User: What surface does this nanobody cover on its target, a bacterial uroporphyrin-III methyltransferase?

Target: MEILEKRIYEKAEKEDGFRILVDRLWPRGMKKEDAHIDLWAKEIAPSNELRKSYHGKEIDFEEFNAKYLKELNENPETEAFLNQIKKHKTITLMTCVKDITISEVPVLKVFLIKKLL

Starting nanobody: QVQLQESGGGLVQPGGSLRLSCAASGFIGSISSMSWVRQAPGEGREWVSSIMIRSGRPYYDDSVKGRFTIARDNVKNTLYLLMDSLKSDDTAVYYCTTVAVNLETLKLRQVWGQGTQVTVSS

Structure prediction before any mutation:
């Protein structure tokens, strides 16, 4: 399985494979018919409390990483999510976040690598 | 284990151009993207641009879109920021940054270079 990352505002491409939106809230300025997503995994996204703490700079990226991994491991929706995606050759994790590098996406990607690969 | 080293900063006139470089070394397989972030004196850090390593997709803050180009040389493991049409408010220390992962522990660390100074003055 190949795991890619993309901002949702970019053009959808065949190379994206199974397209997964991993934000809890729907992206501002994006109509659902234009998003071309295969799965909106909002239940897997960081909790609002965790997101606010991180964006409010109350915690750094390392603490955010640890807390989000704990949320993923304790989340009853995690197993269903893993089962939905494991059959795909390529998946693309999509977000509206401008700087994907320090978003939830790299944390989720590493979690998926460990669980599925 | 990943180390980043920036270079290419300097003094330029408004409207001028500059190319920043970031050499990445160590366990490069542990990173999936690289970014440029800048910090002007007395201000917070401001994200400038990112590139996804596997896809090559670039992203830009609105303030630099159309003027800056991020690129990566996969052979040299070097990240570039080509800056055109420079303005005085582009004056800052520019940092290369990434998030590196230990796949056994799932520990992620944000890694920073030392920074390179860009000064745009008439």
């Amino acid at each position: 399985m190949e795991i890619l990352e993309k901002r949702i505002y970019e053009k959808a491409e065949k190379e994206d494979g199974f397209r997964i939106l991993v934000d809890r809230l729907w992206p501002r300025g994006m109509k659902k018919e234009d998003a071309h997503i295969d799965l909106w995994a909002k239940e897997i996204a960081p909790s609002n409390e965790l997101r606010k703490s991180y964006h409010g700079k109350e915690i750094d990226f390392e603490e955010f990483n640890a807390k989000y991994l704990k949320e993923l491991n304790e989340n009853p929706e995690t197993e269903a999510f893993l089962n939905q995606i494991k059959k795909h050759k390529t998946i693309t994790l999509m977000t509206c976040v401008k700087d994907i590098t320090i978003s939830e996406v790299p944390v989720l990607k590493v979690f998926l690598i460990k669980k599925l690969l | 284990q990943v180390q980043l080293q920036e270079s290419g900063g300097g003094l330029v006139q408004p409207g001028g151009s500059l190319r920043l470089s970031c050499a990445a070394s160590g366990f490069i397989g542990s990173i999936s993207s690289m970014s440029w972030v800048r910090q002007a004196p007395g201000e917070g850090r401001e994200w400038v641009s990112s590139i996804m390593i596997r896809s090559g997709r670039p992203y830009y803050d609105d303030s630099v879109k159309g003027r800056f180009t991020i690129a990566r040389d996969n052979v040299k493991n070097t990240l570039y920021l080509l800056m055109d049409s420079l303005k005085s408010d582009d004056t800052a220390v520019y940092y290369c940054t990434t998030v590196a992962v230990n796949l056994e522990t799932l520990k992620l660390r944000q890694v920073w270079g030392q920074g390179t100074q860009v000064t745009v003055s008439s």

Reply: It covers a charged stretch near the target's N terminus, a loop from Lys98 to Ile102, and a helical face carrying Phe61, Asn65, Pro106, Val107 and Val110. CDR2 meets the charged stretch, CDR3 lies on the helices, and CDR1, CDR2 and the framework share the loop. Numbering is sequential along each chain, not by an antibody scheme. All structures and binding outcomes here are computed predictions, with no assay behind them. Each variant is built on and compared with the template, the best design so far.

User: What does L106Y do? The binder's Leu106, in CDR3, rests against target Val110 and Lys114.

Reply: Predicted binding is about the same, so the template stays. Tyrosine touches the same two residues, suggesting room for a ring but no reward for it.

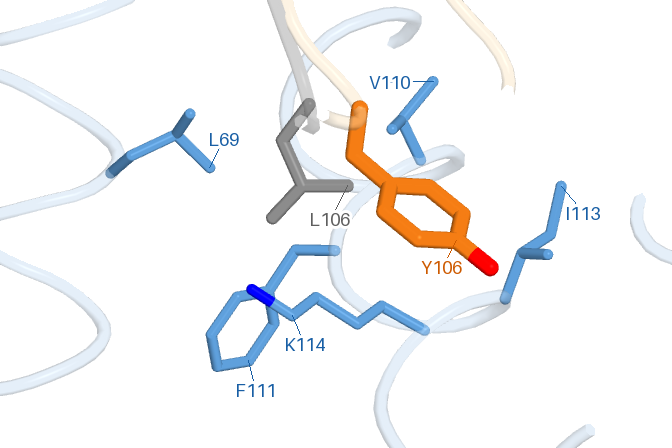
L106Y near target Val110 and Lys114, with the old side chain gray, the new one orange and target residues blue. The close-ups each come from a single predicted structure, whose polar contacts are dashed; the text follows the consensus of the predictions, so the two can differ.

User: And R57N with L103V? Arg57 in CDR2 forms salt bridges with target Glu10 and Glu13, beside Lys6; the binder's Leu103 has no steady partner.

Reply: This variant's predicted binding is weaker, and it cannot be placed reliably. Asparagine lacks the charge to pair with those glutamates, a plausible cause, though the swaps are not separated.

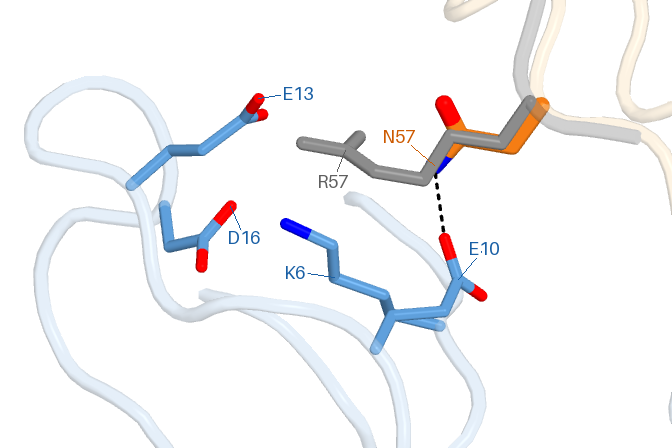
R57N beside target Lys6, Glu10 and Glu13.

User: What about S32D? Ser32 in CDR1 only grazes target Glu5 and Lys109.

Reply: Predicted binding is stronger, and S32D enters the template. The aspartate forms a salt bridge with target Lys109, which probably explains the gain. CDR2 also adjusts, gaining contacts with target Glu5 while losing hydrogen bonds to Asp99 and the Arg7 backbone.

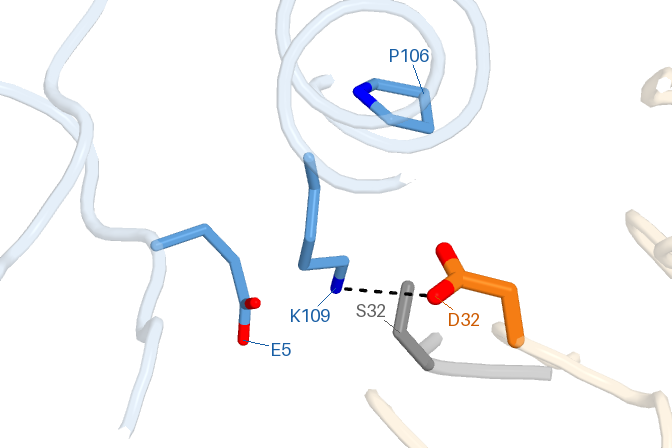
S32D with target Glu5, Pro106 and Lys109.

User: How do S33H and S50N fare? The binder's Ser33 lies against target Thr101, and its Ser50 brushes Asp99 and Thr101.

Reply: They make predicted binding far weaker, with no dependable pose. Larger side chains may crowd the target's loop, but either swap could be responsible.

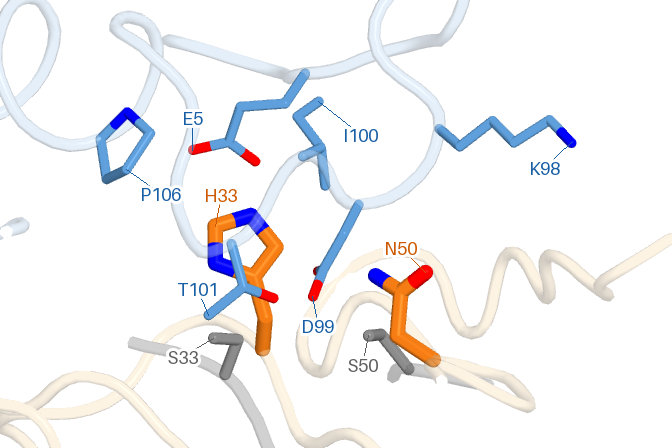
S33H and S50N around target Asp99, Ile100 and Thr101.

User: What about V99Q with L108M, in CDR3? Val99 touches target Phe61 and Thr101. The binder's Leu108 nestles among target Phe61, Asn65, Pro106, Val107 and Val110, its backbone hydrogen-bonded to Asn65.

Reply: Predicted binding comes out weaker. Methionine keeps leucine's neighbours but loses the backbone hydrogen bond, while glutamine stays on target Phe61 and bonds to the Thr101 backbone. A polar amide or a more flexible chain may suit this largely nonpolar patch less well.

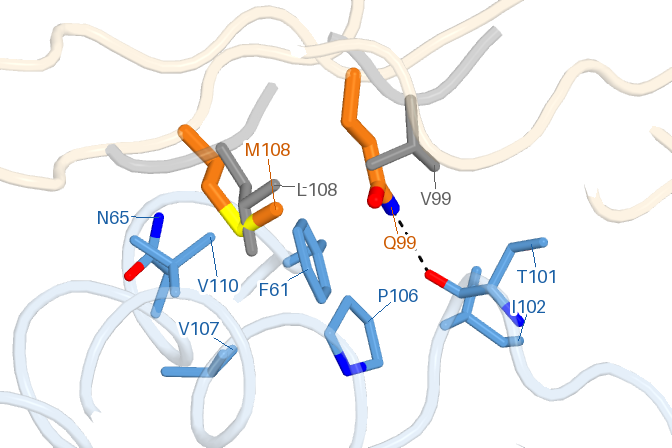
L108M and V99Q against target Phe61, Asn65, Thr101 and Pro106.

User: And G29S with K107S? Gly29 in CDR1 makes no lasting contact, and Lys107 in CDR3 just reaches target Asn65.

Reply: The pair gives stronger predicted binding, so both swaps join S32D in the template. Neither serine holds a target contact, leaving the gain without a direct explanation. Elsewhere, binder Ser50, Met52 and Arg54 pick up contacts with target Asp99, Ile100 and Glu2 respectively, while hydrogen bonds to Glu5 disappear.

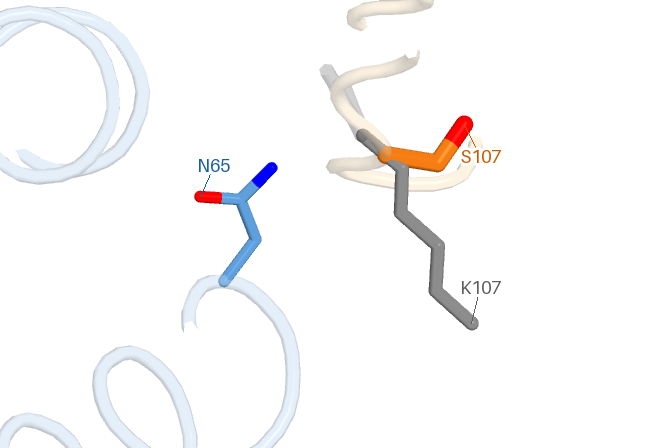
K107S near target Asn65.

User: Does I28T matter? Ile28 in CDR1 has no regular contact with the target.

Reply: Predicted binding hardly moves, and the template keeps isoleucine. Threonine finds no partner either, consistent with a position outside the interface.

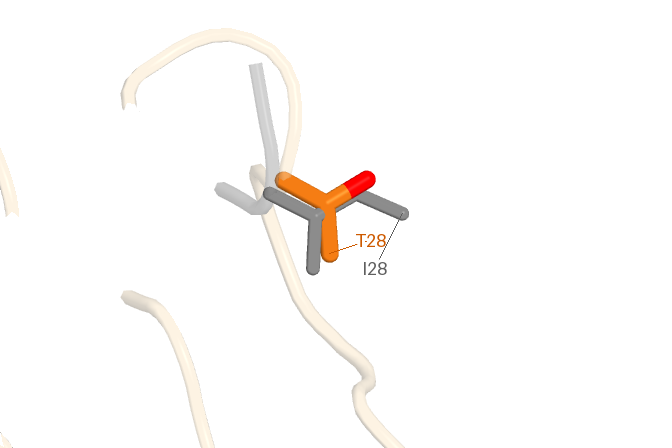
I28T, with no target residue close enough to draw.

User: What of R57K with E104R? The binder's Arg57 bridges target Glu10 and Glu13, while its Glu104 has no stable contact.

Reply: Here predicted binding is far weaker. Lysine pairs only with target Glu10, and the new arginine finds no partner. Binder Arg54 also loses its salt bridge, and Leu108 its backbone hydrogen bond. The broad charged tip of Arg57 may span both glutamates better than lysine can, though the charge reversal in CDR3 could contribute.

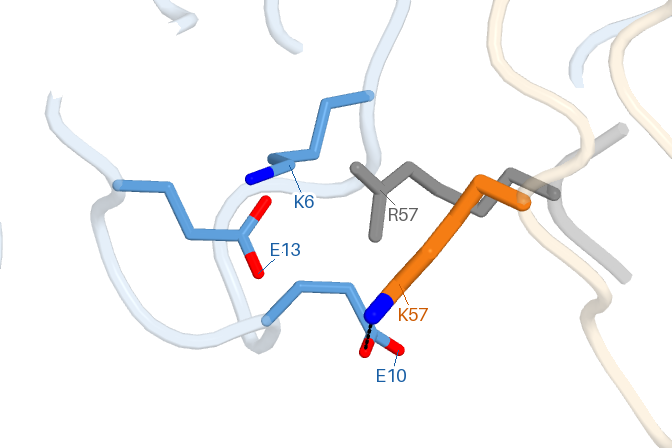
R57K with target Lys6, Glu10 and Glu13.

User: How about L106K with Q110Y? In CDR3, Leu106 now leans on target Lys114, and Gln110 skims target Phe61 and Ile102.

Reply: Much weaker predicted binding follows, and the pose shifts. The lysine lies against target Ile113 and Lys114; the tyrosine contacts Phe61, Thr101 and Ile102. Meanwhile, CDR2 loses contacts with target Glu2, Lys6 and Arg7. The new CDR3 contacts may come at the expense of the fit elsewhere.

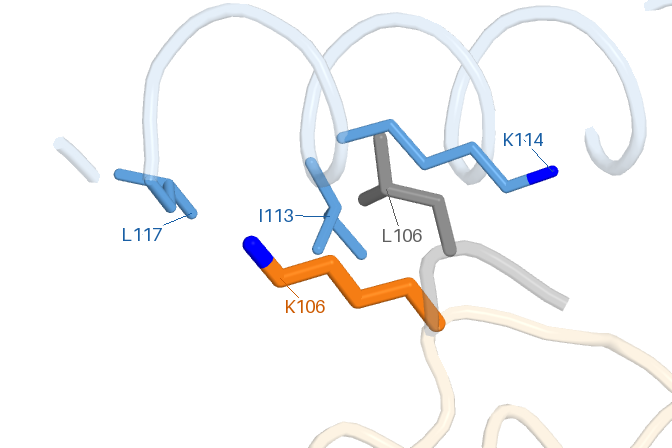
L106K near target Ile113, Lys114 and Leu117, with the old binder laid onto the new pose.

User: And L106I alone, replacing that same leucine beside target Lys114?

Reply: There is little change in predicted binding, and the template stands. Isoleucine touches target Leu69 as well as Lys114, while binder Met52 slips off Ile100. As with tyrosine, the position seems to accept different hydrophobic shapes.

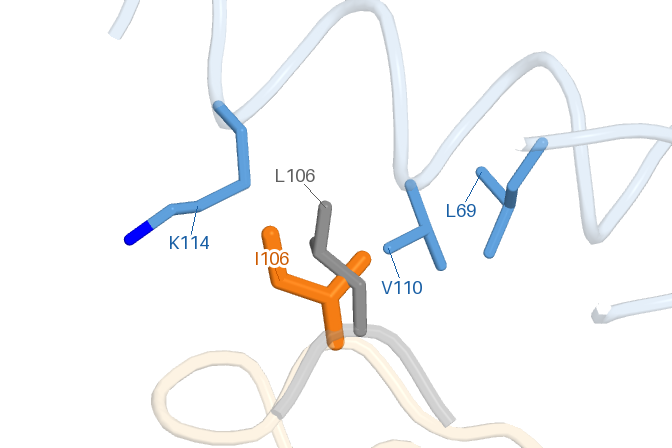
L106I among target Leu69, Val110 and Lys114.

User: What happens with S29G and M52N? The binder's Ser29 has no steady contact, and its Met52 sits against target Ile100.

Reply: Predicted binding becomes far weaker. Asparagine leaves target Ile100 and only grazes Glu5, and binder Leu108 loses its backbone hydrogen bond. Losing a hydrophobic contact is a likely cause, but S29G also undoes part of an earlier favorable pair.

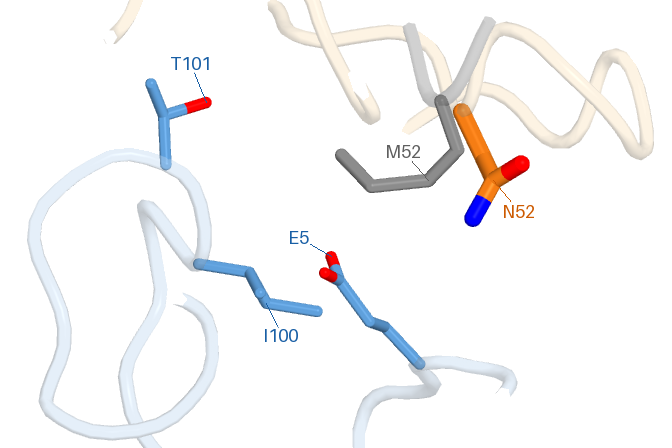
M52N near target Glu5, Ile100 and Thr101.

User: What does S50W do? Ser50 in CDR2 hydrogen-bonds to target Asp99.

Reply: This single swap leaves predicted binding far weaker. Tryptophan spreads across target Lys98, Asp99 and Thr101 without that hydrogen bond, and the binder's framework Trp47 loses contact with Lys98. The site probably needs a small polar group, and extra contact does not make up for a poorer fit.

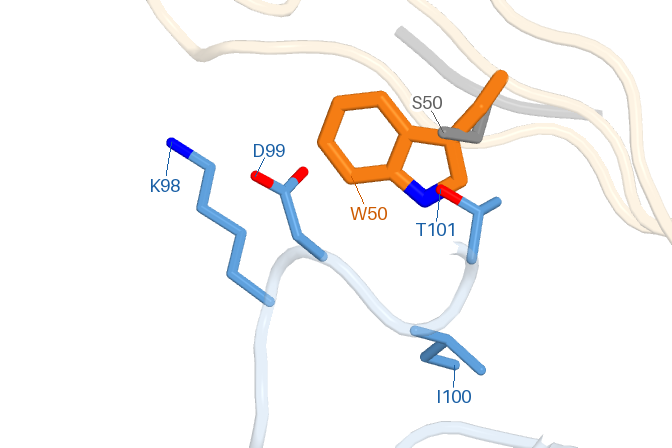
S50W beside the target loop from Lys98 to Thr101.

User: And L103Y? Leu103 in CDR3 now touches target Ile113.

Reply: Predicted binding stays level, so the swap is not kept. Tyrosine reaches target Val110 as well as Ile113, with no evident benefit.

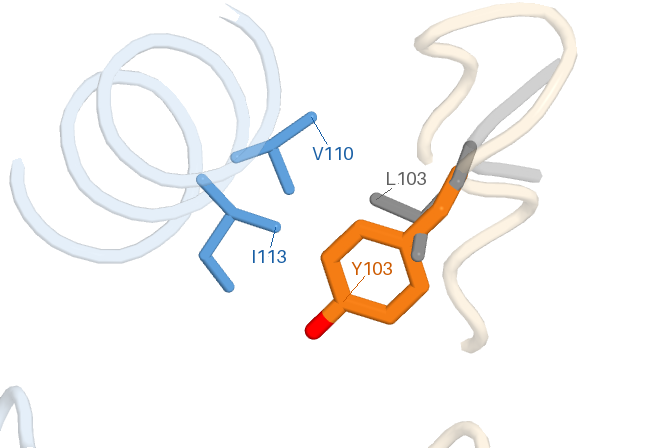
L103Y with target Val110 and Ile113.

User: How does S33R with L108I fare? The binder's Ser33 touches target Thr101, and its Leu108 occupies the patch around target Phe61.

Reply: The variant is far weaker in predicted binding. Arginine forms a salt bridge with target Glu5 but approaches the positive Lys109. Isoleucine loses target Val110 and the backbone hydrogen bond to Asn65, and CDR2 loses contacts with Glu2 and Ile100. Charge repulsion, isoleucine's different branching, or both could be at work.

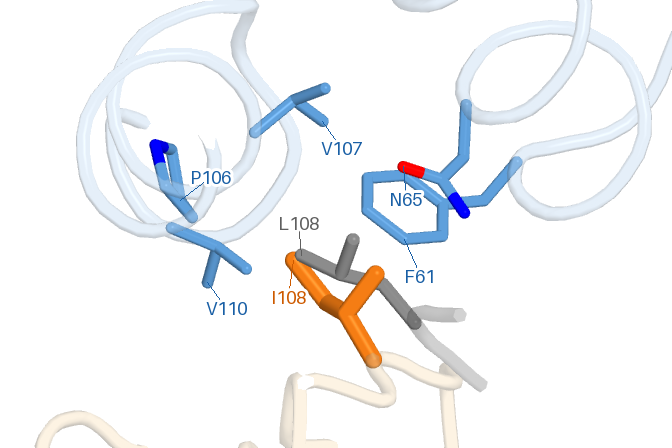
L108I among target Phe61, Asn65, Pro106, Val107 and Val110.

User: What about S35H with L106H? Ser35 in CDR1 hydrogen-bonds to target Thr101, and binder Leu106 contacts target Lys114.

Reply: Predicted binding is much weaker, and the pose is too uncertain to read contacts from. Since binder position 106 tolerates tyrosine, crowding at position 35 is a reasonable suspicion, but neither histidine appears alone.

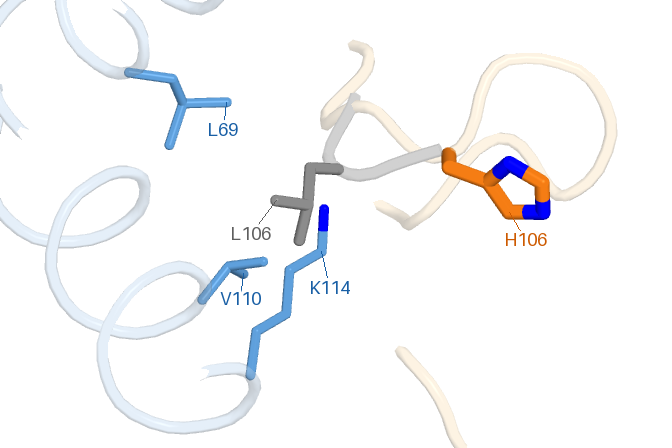
L106H near target Leu69, Val110 and Lys114.

User: And D32R with S50K? The binder's Asp32 pairs with target Lys109, and its Ser50 bonds to target Asp99.

Reply: The result is far weaker predicted binding, with no trustworthy placement. Arginine would face a like charge, and lysine may be too long for the serine's space, even with an acid nearby. Either could account for the loss.

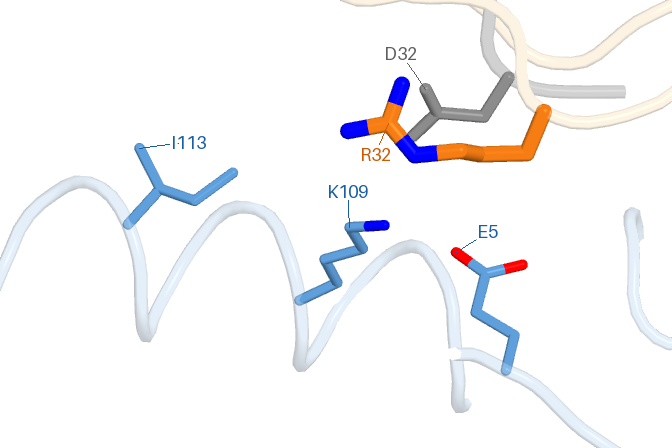
D32R with target Glu5, Lys109 and Ile113.

User: What do S33E and R54E do? Binder Ser33 rests on target Thr101, and Arg54 in CDR2 forms a salt bridge with target Glu2.

Reply: Together they weaken predicted binding sharply. Binder Glu33 keeps the threonine contact but sits near the negative target Glu5. Binder Glu54 leaves Glu2 for target Lys109, which loses its bridge to Asp32. The added acids seem to disrupt the existing charge pairing.

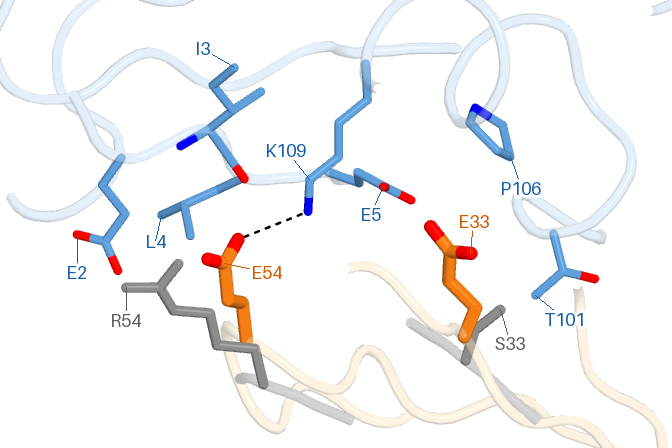
R54E and S33E near target Glu2, Glu5, Thr101 and Lys109.

User: How about Y59H with V101M? Tyr59 in CDR2 lies on target Arg7, Glu10 and Ile100, hydrogen-bonding to Glu10 and the Arg7 backbone. Val101 in CDR3 touches target Val110.

Reply: Predicted binding is essentially unchanged, and the template remains. Histidine keeps the packing without the hydrogen bonds, and methionine has no steady contact. New contacts from binder Ser33 and Val99 to the target's loop may offset these and other losses.

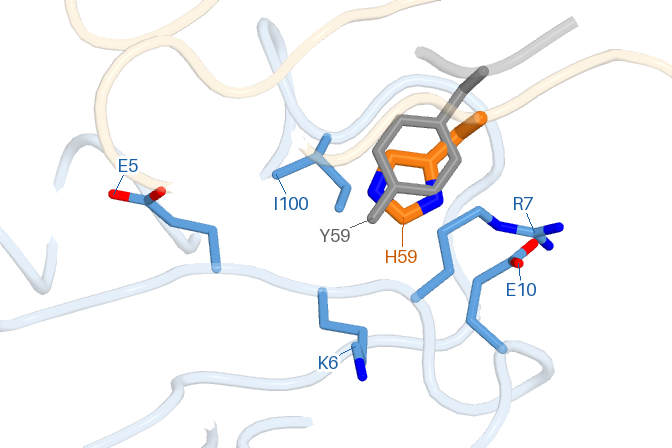
Y59H beside target Arg7, Glu10 and Ile100.

User: Which design is best overall?

Reply: The template carrying G29S, S32D and K107S: QVQLQESGGGLVQPGGSLRLSCAASGFISSIDSMSWVRQAPGEGREWVSSIMIRSGRPYYDDSVKGRFTIARDNVKNTLYLLMDSLKSDDTAVYYCTTVAVNLETLSLRQVWGQGTQVTVSS

Its predicted binding is far stronger than the starting nanobody's, though the modelled interface is only moderately confident.

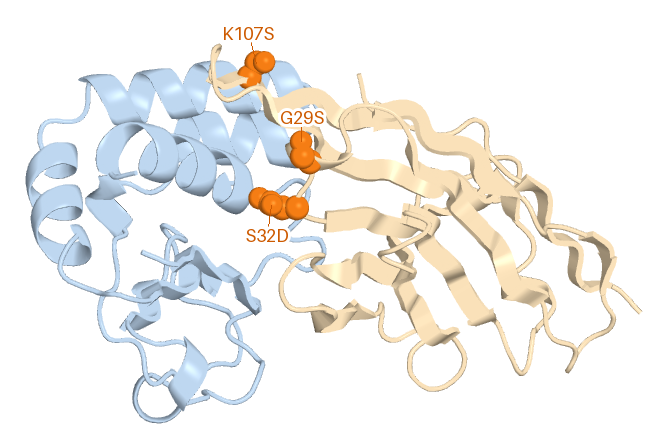
The whole final complex, with the target pale blue, the binder pale orange and the side chains from G29S, S32D and K107S as orange spheres.

User: What does this target want from a binder?

Reply: The predictions favor matched charges: binder Asp32 facing target Lys109, Arg54 facing Glu2, and Arg57 spanning Glu10 and Glu13. Of these, only Asp32 is supported by a single swap. Against the target's loop, they favor small serines at binder positions 33, 35 and, most clearly, 50, with Trp47 and Met52 packing alongside. On the helical face, they favor nonpolar binder residues, Val99 and Leu108, around target Phe61.

There is predicted latitude in the binder for threonine at 28, tyrosine at 103, tyrosine or isoleucine at 106, and His59 together with Met101. The predictions argue against bulk at binder position 50. Less certainly, because those swaps come in pairs, they also argue against enlarging Ser33 or Ser35, making Met52 or Val99 polar, reshaping Leu108, or disturbing the salt bridges.